# A nanobody against a RiboL-PSP-HEPN domain-containing protein from Pseudomonadota

Target sequence: MTNCFVATDEFLSSLDTIETVAQSLSSPAALKPSQLASTNAISCSIIVLLSGYFESYLKNIIKEHIESINDLNKPLTIIPLNMQLKHYSGGADALVSASKKDKKLKSTSISQDLTRRLGSLDQSKYYLAWESFANTKSNPGAETISMLFSGLEIEKGWNLINDLNKSHGRLDMFLTSFIEMRNVCAHTGRHQTPPSGADLLDYIDKFRTLGGCIDMAIGVRLAEFSQP

Starting nanobody, numbered sequentially rather than by an antibody scheme: QVQLVESGGGLVQAGGSLRLSCAASGRTSSIFVMGWFRQAPGKEREFVAAIWLNGGITYYADSVKGRFTISRDNAKNTVYLQMNSLKPEDTAVYYCAAGKRGKYPYGPKYYDYWGQGTQVTVSS

The two are predicted to dock like this:
Amino acid sequence: MTNCFVATDEFLSSLDTIETVAQSLSSPAALKPSQLASTNAISCSIIVLLSGYFESYLKNIIKEHIESINDLNKPLTIIPLNMQLKHYSGGADALVSASKKDKKLKSTSISQDLTRRLGSLDQSKYYLAWESFANTKSNPGAETISMLFSGLEIEKGWNLINDLNKSHGRLDMFLTSFIEMRNVCAHTGRHQTPPSGADLLDYIDKFRTLGGCIDMAIGVRLAEFSQP
Amino acid sequence: QVQLVESGGGLVQAGGSLRLSCAASGRTSSIFVMGWFRQAPGKEREFVAAIWLNGGITYYADSVKGRFTISRDNAKNTVYLQMNSLKPEDTAVYYCAAGKRGKYPYGPKYYDYWGQGTQVTVSS
Repeated sequence: MTNCFVATDEFLSSLDTIETVAQSLSSPAALKPSQLASTNAISCSIIVLLSGYFESYLKNIIKEHIESINDLNKPLTIIPLNMQLKHYSGGADALVSASKKDKKLKSTSISQDLTRRLGSLDQSKYYLAWESFANTKSNPGAETISMLFSGLEIEKGWNLINDLNKSHGRLDMFLTSFIEMRNVCAHTGRHQTPPSGADLLDYIDKFRTLGGCIDMAIGVRLAEFSQP
Repeated sequence: QVQLVESGGGLVQAGGSLRLSCAASGRTSSIFVMGWFRQAPGKEREFVAAIWLNGGITYYADSVKGRFTISRDNAKNTVYLQMNSLKPEDTAVYYCAAGKRGKYPYGPKYYDYWGQGTQVTVSS
């Protein structure tokens, strides 16, 4: 079964790739005391990679969503004022970042990007810059998801996600704990109590559910924008 | 490929009820949304209702809200349109449609597969 967004299909496919590695960590060979350092390093690597896949997914689904809104033949009045302002605020941030002394404006693509990101929203034709809505701040945690959803005018995003979640407990609590573990793994390359292969498979399953819930939540919002 | 077969159309008096069915076959794992459109003679095809096969979220045209109910049976790959309190202006050919994505449930452009249609006639 496909998802509402291509980004979600691609994210779930990335999780399938990791799953086979996580399965190997339950083998008797991986559980030997002489293998603990290797198993811990592999578990930390999987934690960091899962976090990276999820962060990339958040950016990709927001990109696909904003681009889908831009493809609508609707008046600018369907775009909430806060989203219009977020487009311009993101463009202003991009201008400041590009003009800093330690960043070089050596490409015509940078100039074209700034024209797009600061471009006026036309009453008859608009173009929202997706980058202005997709700032994960290198931290794809529960609070970041709340902020991203609020920027898309999806209020109480975790209530919606938890209502759609049929299979697991509180996914916001899972994600908070997961990001804490990711932070330890990313800084040290190890964790005092590394997750088992079974734990990693459980985390992958929770990310599948979370990805499906995010797909549905953003998809419903897109359908509202497309309403005649 | 996906094939869609509608059934349940016919003649009914105003105020009556009718239930349309649409059975999907073939590569049904590739579809996300199923819906109904209708076309009266001399008019453009218009959206009636849609349902996401995952999660069961439903969409309705304003003209049918409260009177029509779309539902699904995923085990049978079938969707139903229960049409109550029918009016003569509901008279049309009703088409089942299926799409790979649910981004634009109201627009026929985003539906990849179409049935042959079934006639619904509401007499006054």

All structures and binding outcomes here are computed predictions, not laboratory measurements.

## The target's N-terminal stretch and Met216

Would histidine in place of Arg101, in CDR3, make the nanobody bind worse or better? Neither, by prediction, so the starting design remains the template for further mutations. Arginine forms a salt bridge with target Asp9 and a hydrogen bond to the backbone of target Asn3. Histidine gives these up but hydrogen-bonds to Asp9 and lies against target Cys4 and Val6, which may compensate.

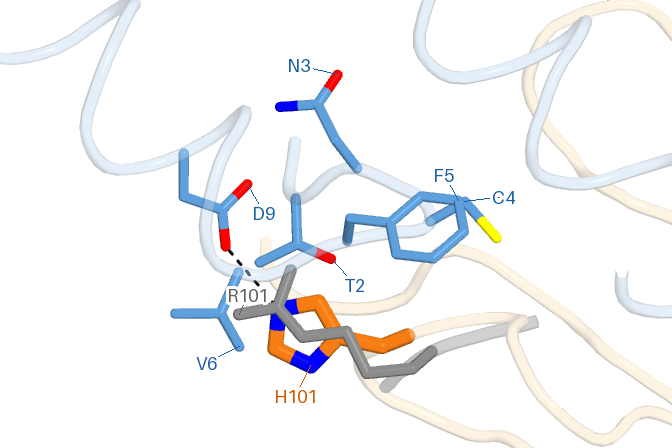
Histidine (orange) in place of Arg101 (gray), with target residues in blue, including Asn3, Val6 and Asp9. In every panel, a dashed line is a polar contact in that particular model; some don't hold up in repeat predictions, and the text doesn't count them.

Which way does binding move with histidine in place of Phe32 in CDR1 and valine in place of Tyr106 in CDR3? Predicted binding falls sharply, and no reliable complex emerges. In the template, Phe32 rests on target Asn3 and Cys4, and Tyr106 on the target's last three residues. Losing either fit could be responsible.

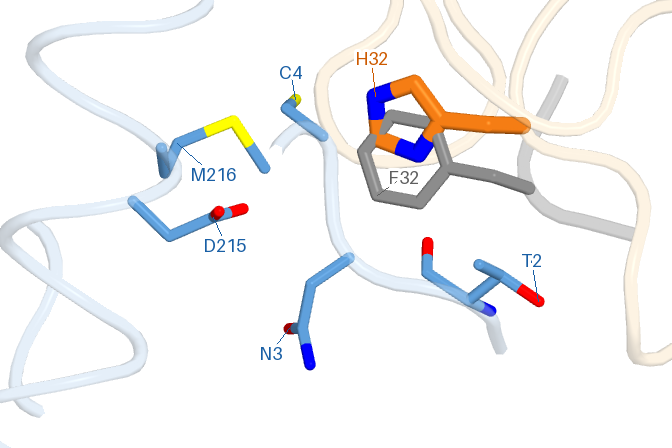
Histidine in place of Phe32, near target Asn3, Cys4 and Met216.

Would lysine in place of Gly55 and leucine in place of Ile57, both in CDR2, disrupt binding? Yes, severely in the prediction, which cannot settle on a placement. Ile57 sits against target Met216, while Gly55 only grazes it. Replacing glycine may strain the loop, or leucine's different branching may fit poorly.

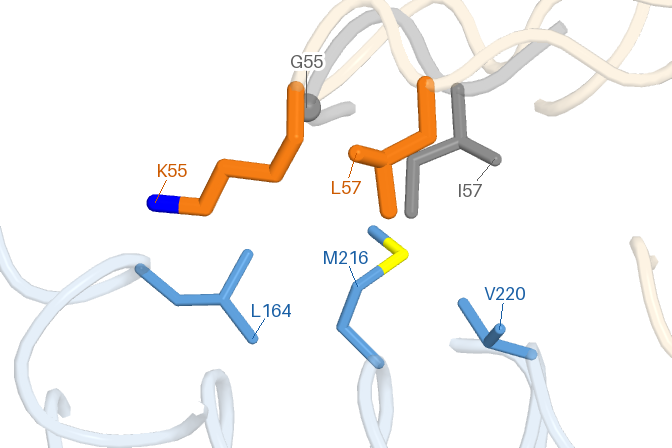
Lysine in place of Gly55 and leucine in place of Ile57, near target Leu164, Met216 and Val220.

## CDR3 and its neighbouring loops

Would histidine in place of Tyr104 make binding worse or better? Better, as modelled, and this variant becomes the template. Histidine preserves the hydrogen bond to target Ser68's backbone and the packing with target Ser68 and Leu72, while adding target Leu222 and Ser226. The smaller ring seems to fit more snugly between these helices.

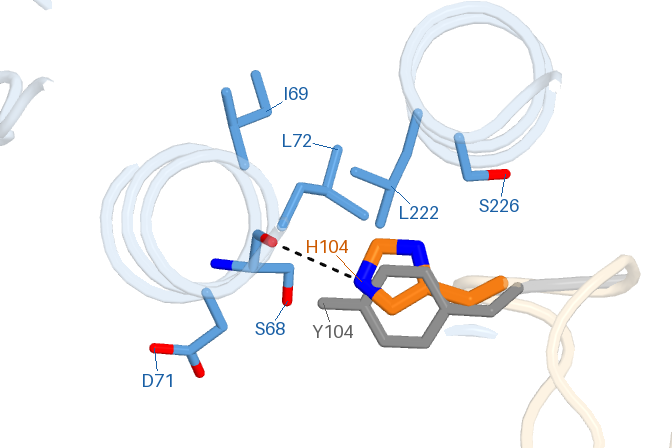
Histidine in place of Tyr104, among target Ser68, Leu72, Leu222 and Ser226.

In which direction does binding shift with tyrosine in place of Asn54, proline in place of Lys100, tyrosine in place of Arg101 and glutamine in place of Tyr106? Steeply downward in the prediction, with no trustworthy pose. The original residues contact both ends of the target chain, including Met1, Thr2, Asp9 and Pro228. A lost salt bridge or a proline-constrained loop might contribute, but the trial cannot separate the causes.

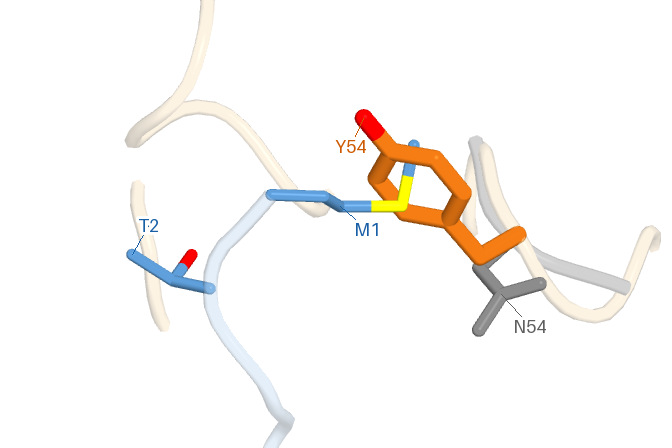
Tyrosine in place of Asn54, overlaid on the template's pose near target Met1 and Thr2.

Would alanine in place of Gly99 disrupt binding? Yes, predicted binding suffers greatly. Neither residue has a steady contact with the target, so contacts do not explain this. CDR3 may need glycine's small size or backbone freedom here.

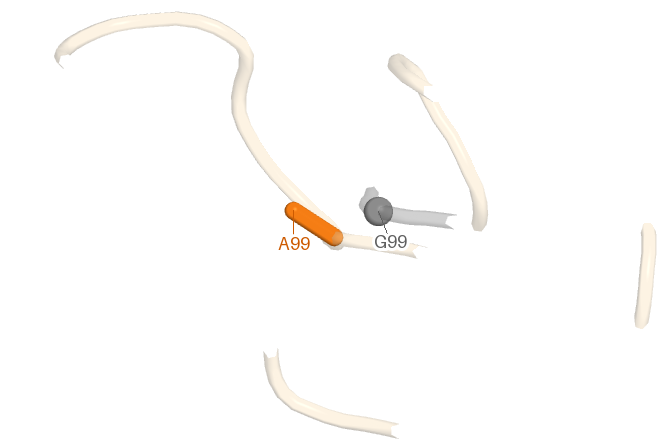
Alanine in place of Gly99, with no target residue close enough to show.

Would glutamate in place of Lys103 and threonine in place of Tyr106 leave binding worse or better? Far worse, by computation, and the binder's position becomes uncertain. Lys103 lies along target Phe5 and Leu222 and forms a salt bridge with target Glu64, which glutamate could repel. Removing the Tyr106 ring from the target's tail may also matter.

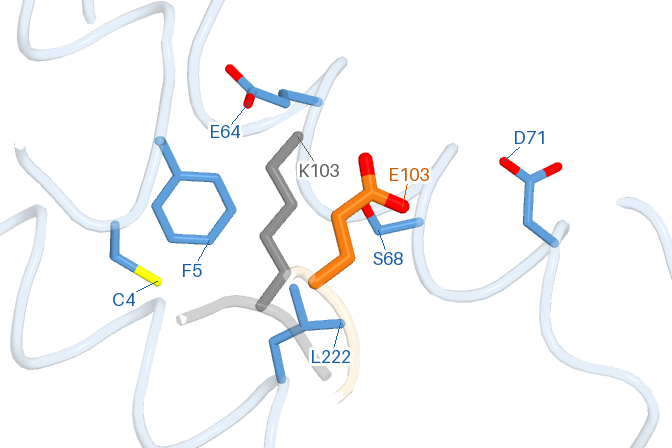
Glutamate in place of Lys103, overlaid on the template's pose near target Phe5, Glu64 and Leu222.

Which way does binding go with threonine in place of Val33, tyrosine in place of Trp52, arginine in place of Lys103 and leucine in place of His104? Modelled binding drops heavily, without a dependable complex. Val33 has no steady contact, but Trp52 covers a hydrophobic patch around target Met216, and Lys103 pairs with target Glu64. Leucine cannot supply histidine's hydrogen bond to target Ser68, one of several possible causes.

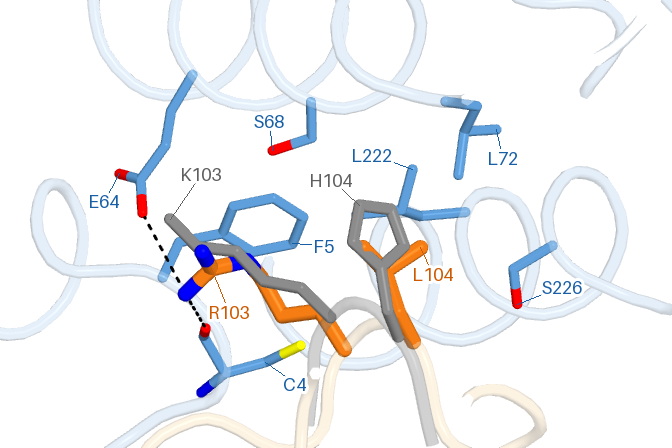
Arginine in place of Lys103 and leucine in place of His104, near target Glu64, Ser68 and Leu222.

Would serine in place of Gly55, glycine in place of Tyr59, arginine in place of Gly102 and glycine in place of Tyr110 disrupt binding? Yes, the predicted loss is large, and no clear pose remains. Tyr59 leans on target Ala223, while the other three only skim the target. Stripping away rings or crowding target Cys4 with arginine could each hurt.

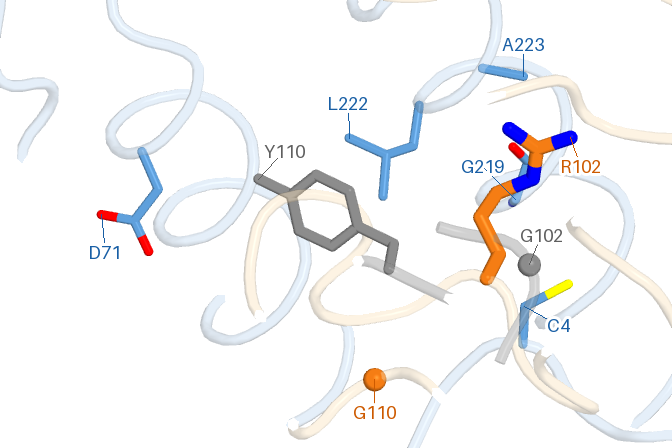
Arginine in place of Gly102 and glycine in place of Tyr110, near target Cys4, Asp71 and Leu222.

## CDR1 and the prolines of CDR3

Would methionine in place of Phe32 and leucine in place of Pro105 make binding worse or better? Much worse in the prediction, with no convincing placement. Phe32 offers a flat face to target Asn3 and Cys4, and Pro105 nestles against target Ala223. Their more flexible replacements may not reproduce those shapes.

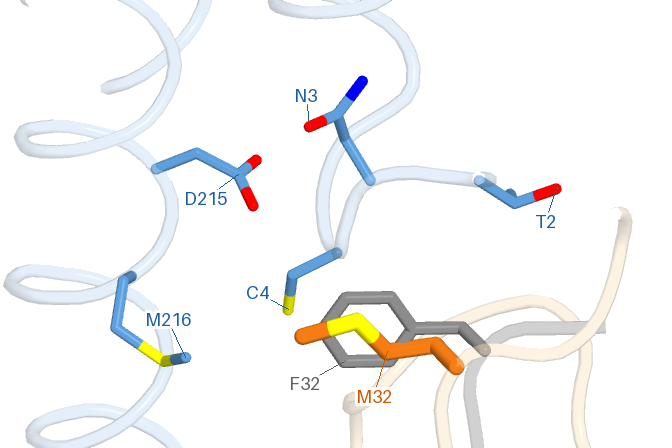
Methionine in place of Phe32, near target Asn3, Cys4 and Met216.

Does binding move up or down with leucine in place of Ile31? It is predicted to stay about level, and the template is unchanged. Both side chains merely brush target Met1 and Thr2, so little seems to depend on their branching.

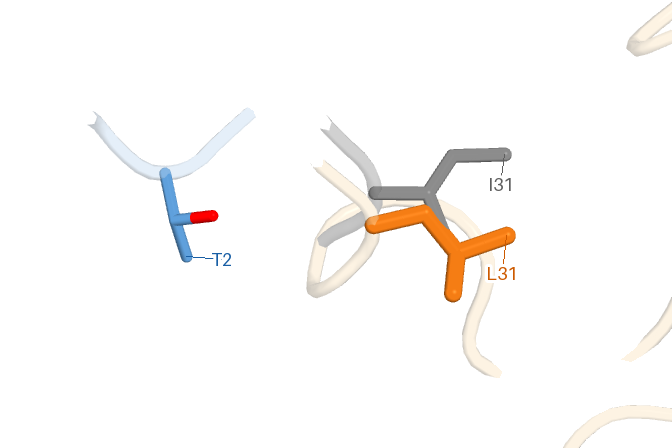
Leucine in place of Ile31, beside target Thr2.

Would leucine in place of Ile31, arginine in place of Lys100, leucine in place of Gly107 and glycine in place of Pro108 disrupt binding? No, they enhance predicted binding, and all four enter the template. Leu107 reaches target Ser226, where glycine had no steady contact. Binder His104 gains a hydrogen bond to that serine but loses its packing against target Ser68. Arg100 retains the backbone hydrogen bond to target Thr2, Leu31 stays peripheral, and position 108 still makes no lasting contact. The closer fit around Ser226 may help, though no single mutation can be credited.

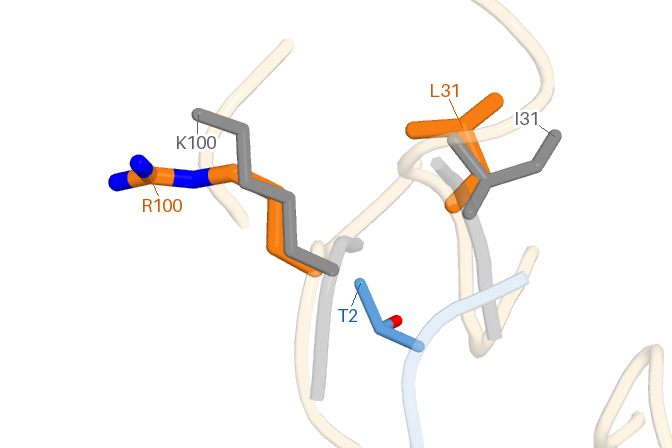
Arginine in place of Lys100 and leucine in place of Ile31, beside target Thr2.

Would threonine in place of Pro105 make binding worse or better? Neither, as computed, so the template keeps proline. Threonine leaves target Ala223 and only grazes target Ser226. Binder Lys103 trades packing with target Phe5 and Glu64 for contact with target Ser68 and a salt bridge to target Asp71. Target Cys4 loses binder Trp52 but gains a backbone hydrogen bond with binder Gly102. These changes appear to cancel.

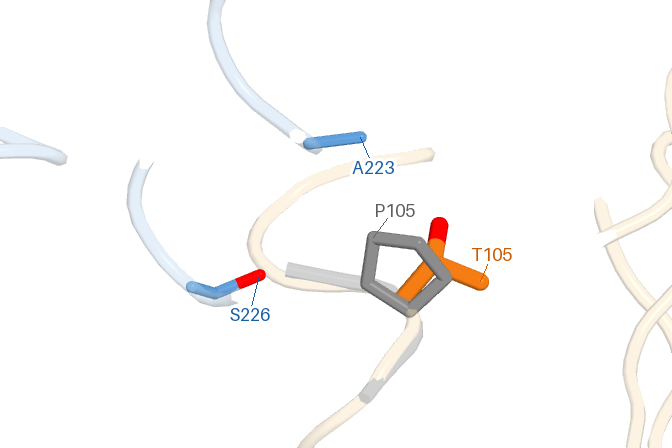
Threonine in place of Pro105, near target Ala223 and Ser226.

## Around target Glu64 and Asp9

In which direction does binding shift with phenylalanine in place of Trp52 and tyrosine in place of Lys103? Upward in the prediction, and both join the template. Tyr103 replaces the salt bridge to target Glu64 with a hydrogen bond, keeps target Phe5 and Leu222, and adds target Ser68. A ring with a polar tip plausibly suits this mixed surface. Phe52 retains only target Met216 from tryptophan's wider patch. Elsewhere, binder Gly102 gains a backbone hydrogen bond with target Cys4, while hydrogen bonds to target Thr2 and Ser226 disappear. The gain belongs to the pair, since neither mutation is tried alone.

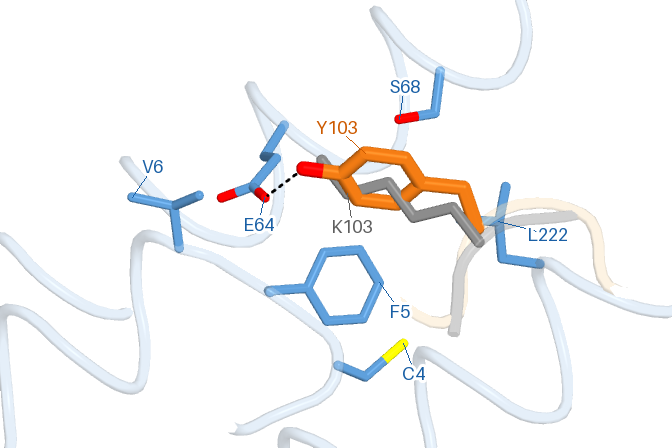
Tyrosine in place of Lys103, among target Phe5, Glu64, Ser68 and Leu222.

Would lysine in place of Tyr103 and leucine in place of His104 disrupt binding? Yes, modelled binding deteriorates badly, leaving no credible pose. The template's side chains hydrogen-bond to target Glu64 and Ser68, respectively. Because lysine is tolerated in earlier templates, suspicion falls on leucine, although this trial does not isolate it.

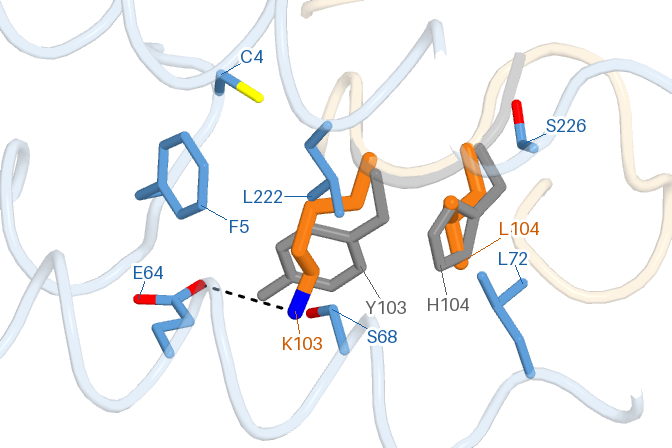
Lysine in place of Tyr103 and leucine in place of His104, near target Glu64, Ser68 and Leu72.

Would isoleucine in place of Arg101 make binding worse or better? Far worse, by prediction. Arginine hydrogen-bonds to the backbone of target Asn3 and Phe5 and pairs with target Asp9, whereas isoleucine scarcely reaches target Cys4 and Val6. Binder Lys109 and Tyr110 also lose their polar links to target Asp71. Histidine's earlier tolerance suggests that hydrogen bonding matters more here than a full positive charge.

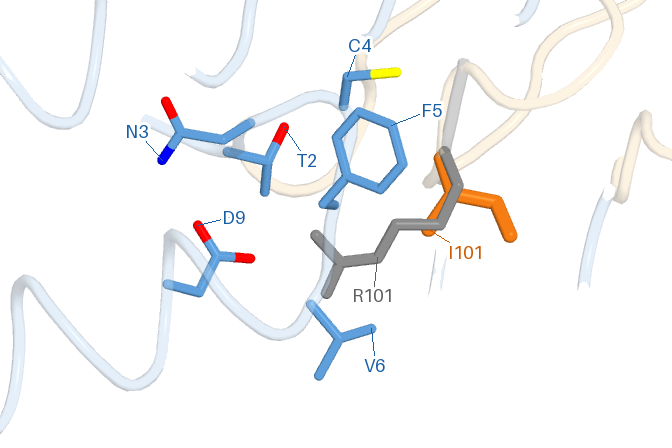
Isoleucine in place of Arg101, near target Asn3, Phe5, Val6 and Asp9.

## The whole interface

The best design carries Leu31, Phe52, Arg100, Tyr103, His104, Leu107 and Gly108. It is predicted to bind far better than the starting nanobody, with a confidently modelled interface.

Final sequence: QVQLVESGGGLVQAGGSLRLSCAASGRTSSLFVMGWFRQAPGKEREFVAAIFLNGGITYYADSVKGRFTISRDNAKNTVYLQMNSLKPEDTAVYYCAAGRRGYHPYLGKYYDYWGQGTQVTVSS

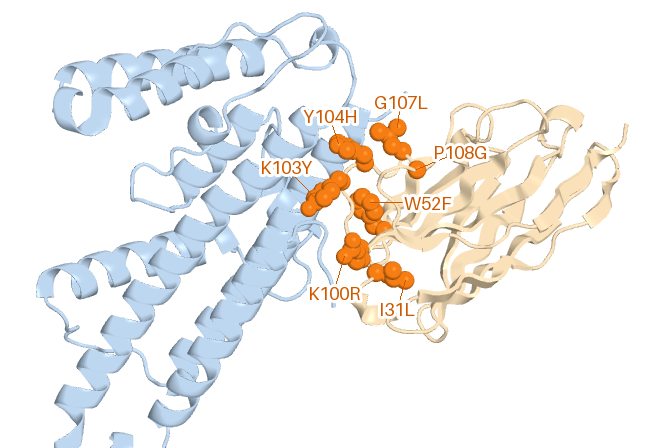
The final complex, with the target pale blue, the binder pale orange and the mutated side chains as orange spheres.

The predictions favor an interface carried mainly by CDR3. Binder position 101 suits a hydrogen-bond donor that reaches target Asp9. Position 103 suits a side chain with a nonpolar body and a donor tip for target Glu64, with tyrosine doing best when paired with Phe52. Position 104 favors a compact polar ring that bonds to target Ser68's backbone. Around these, the best design keeps aromatic or hydrophobic residues at 32, 52 and 57 against target Met216, and at 59, 106 and 107 along the target's C-terminal end, while Lys109 and Tyr110 engage target Asp71.

The clearest things to avoid are alanine at 99 and isoleucine at 101. Leucine at 104, glutamate at 103, and replacements of Phe32, Gly55 or Tyr106 also look unfavorable, though that evidence comes only from combined mutations.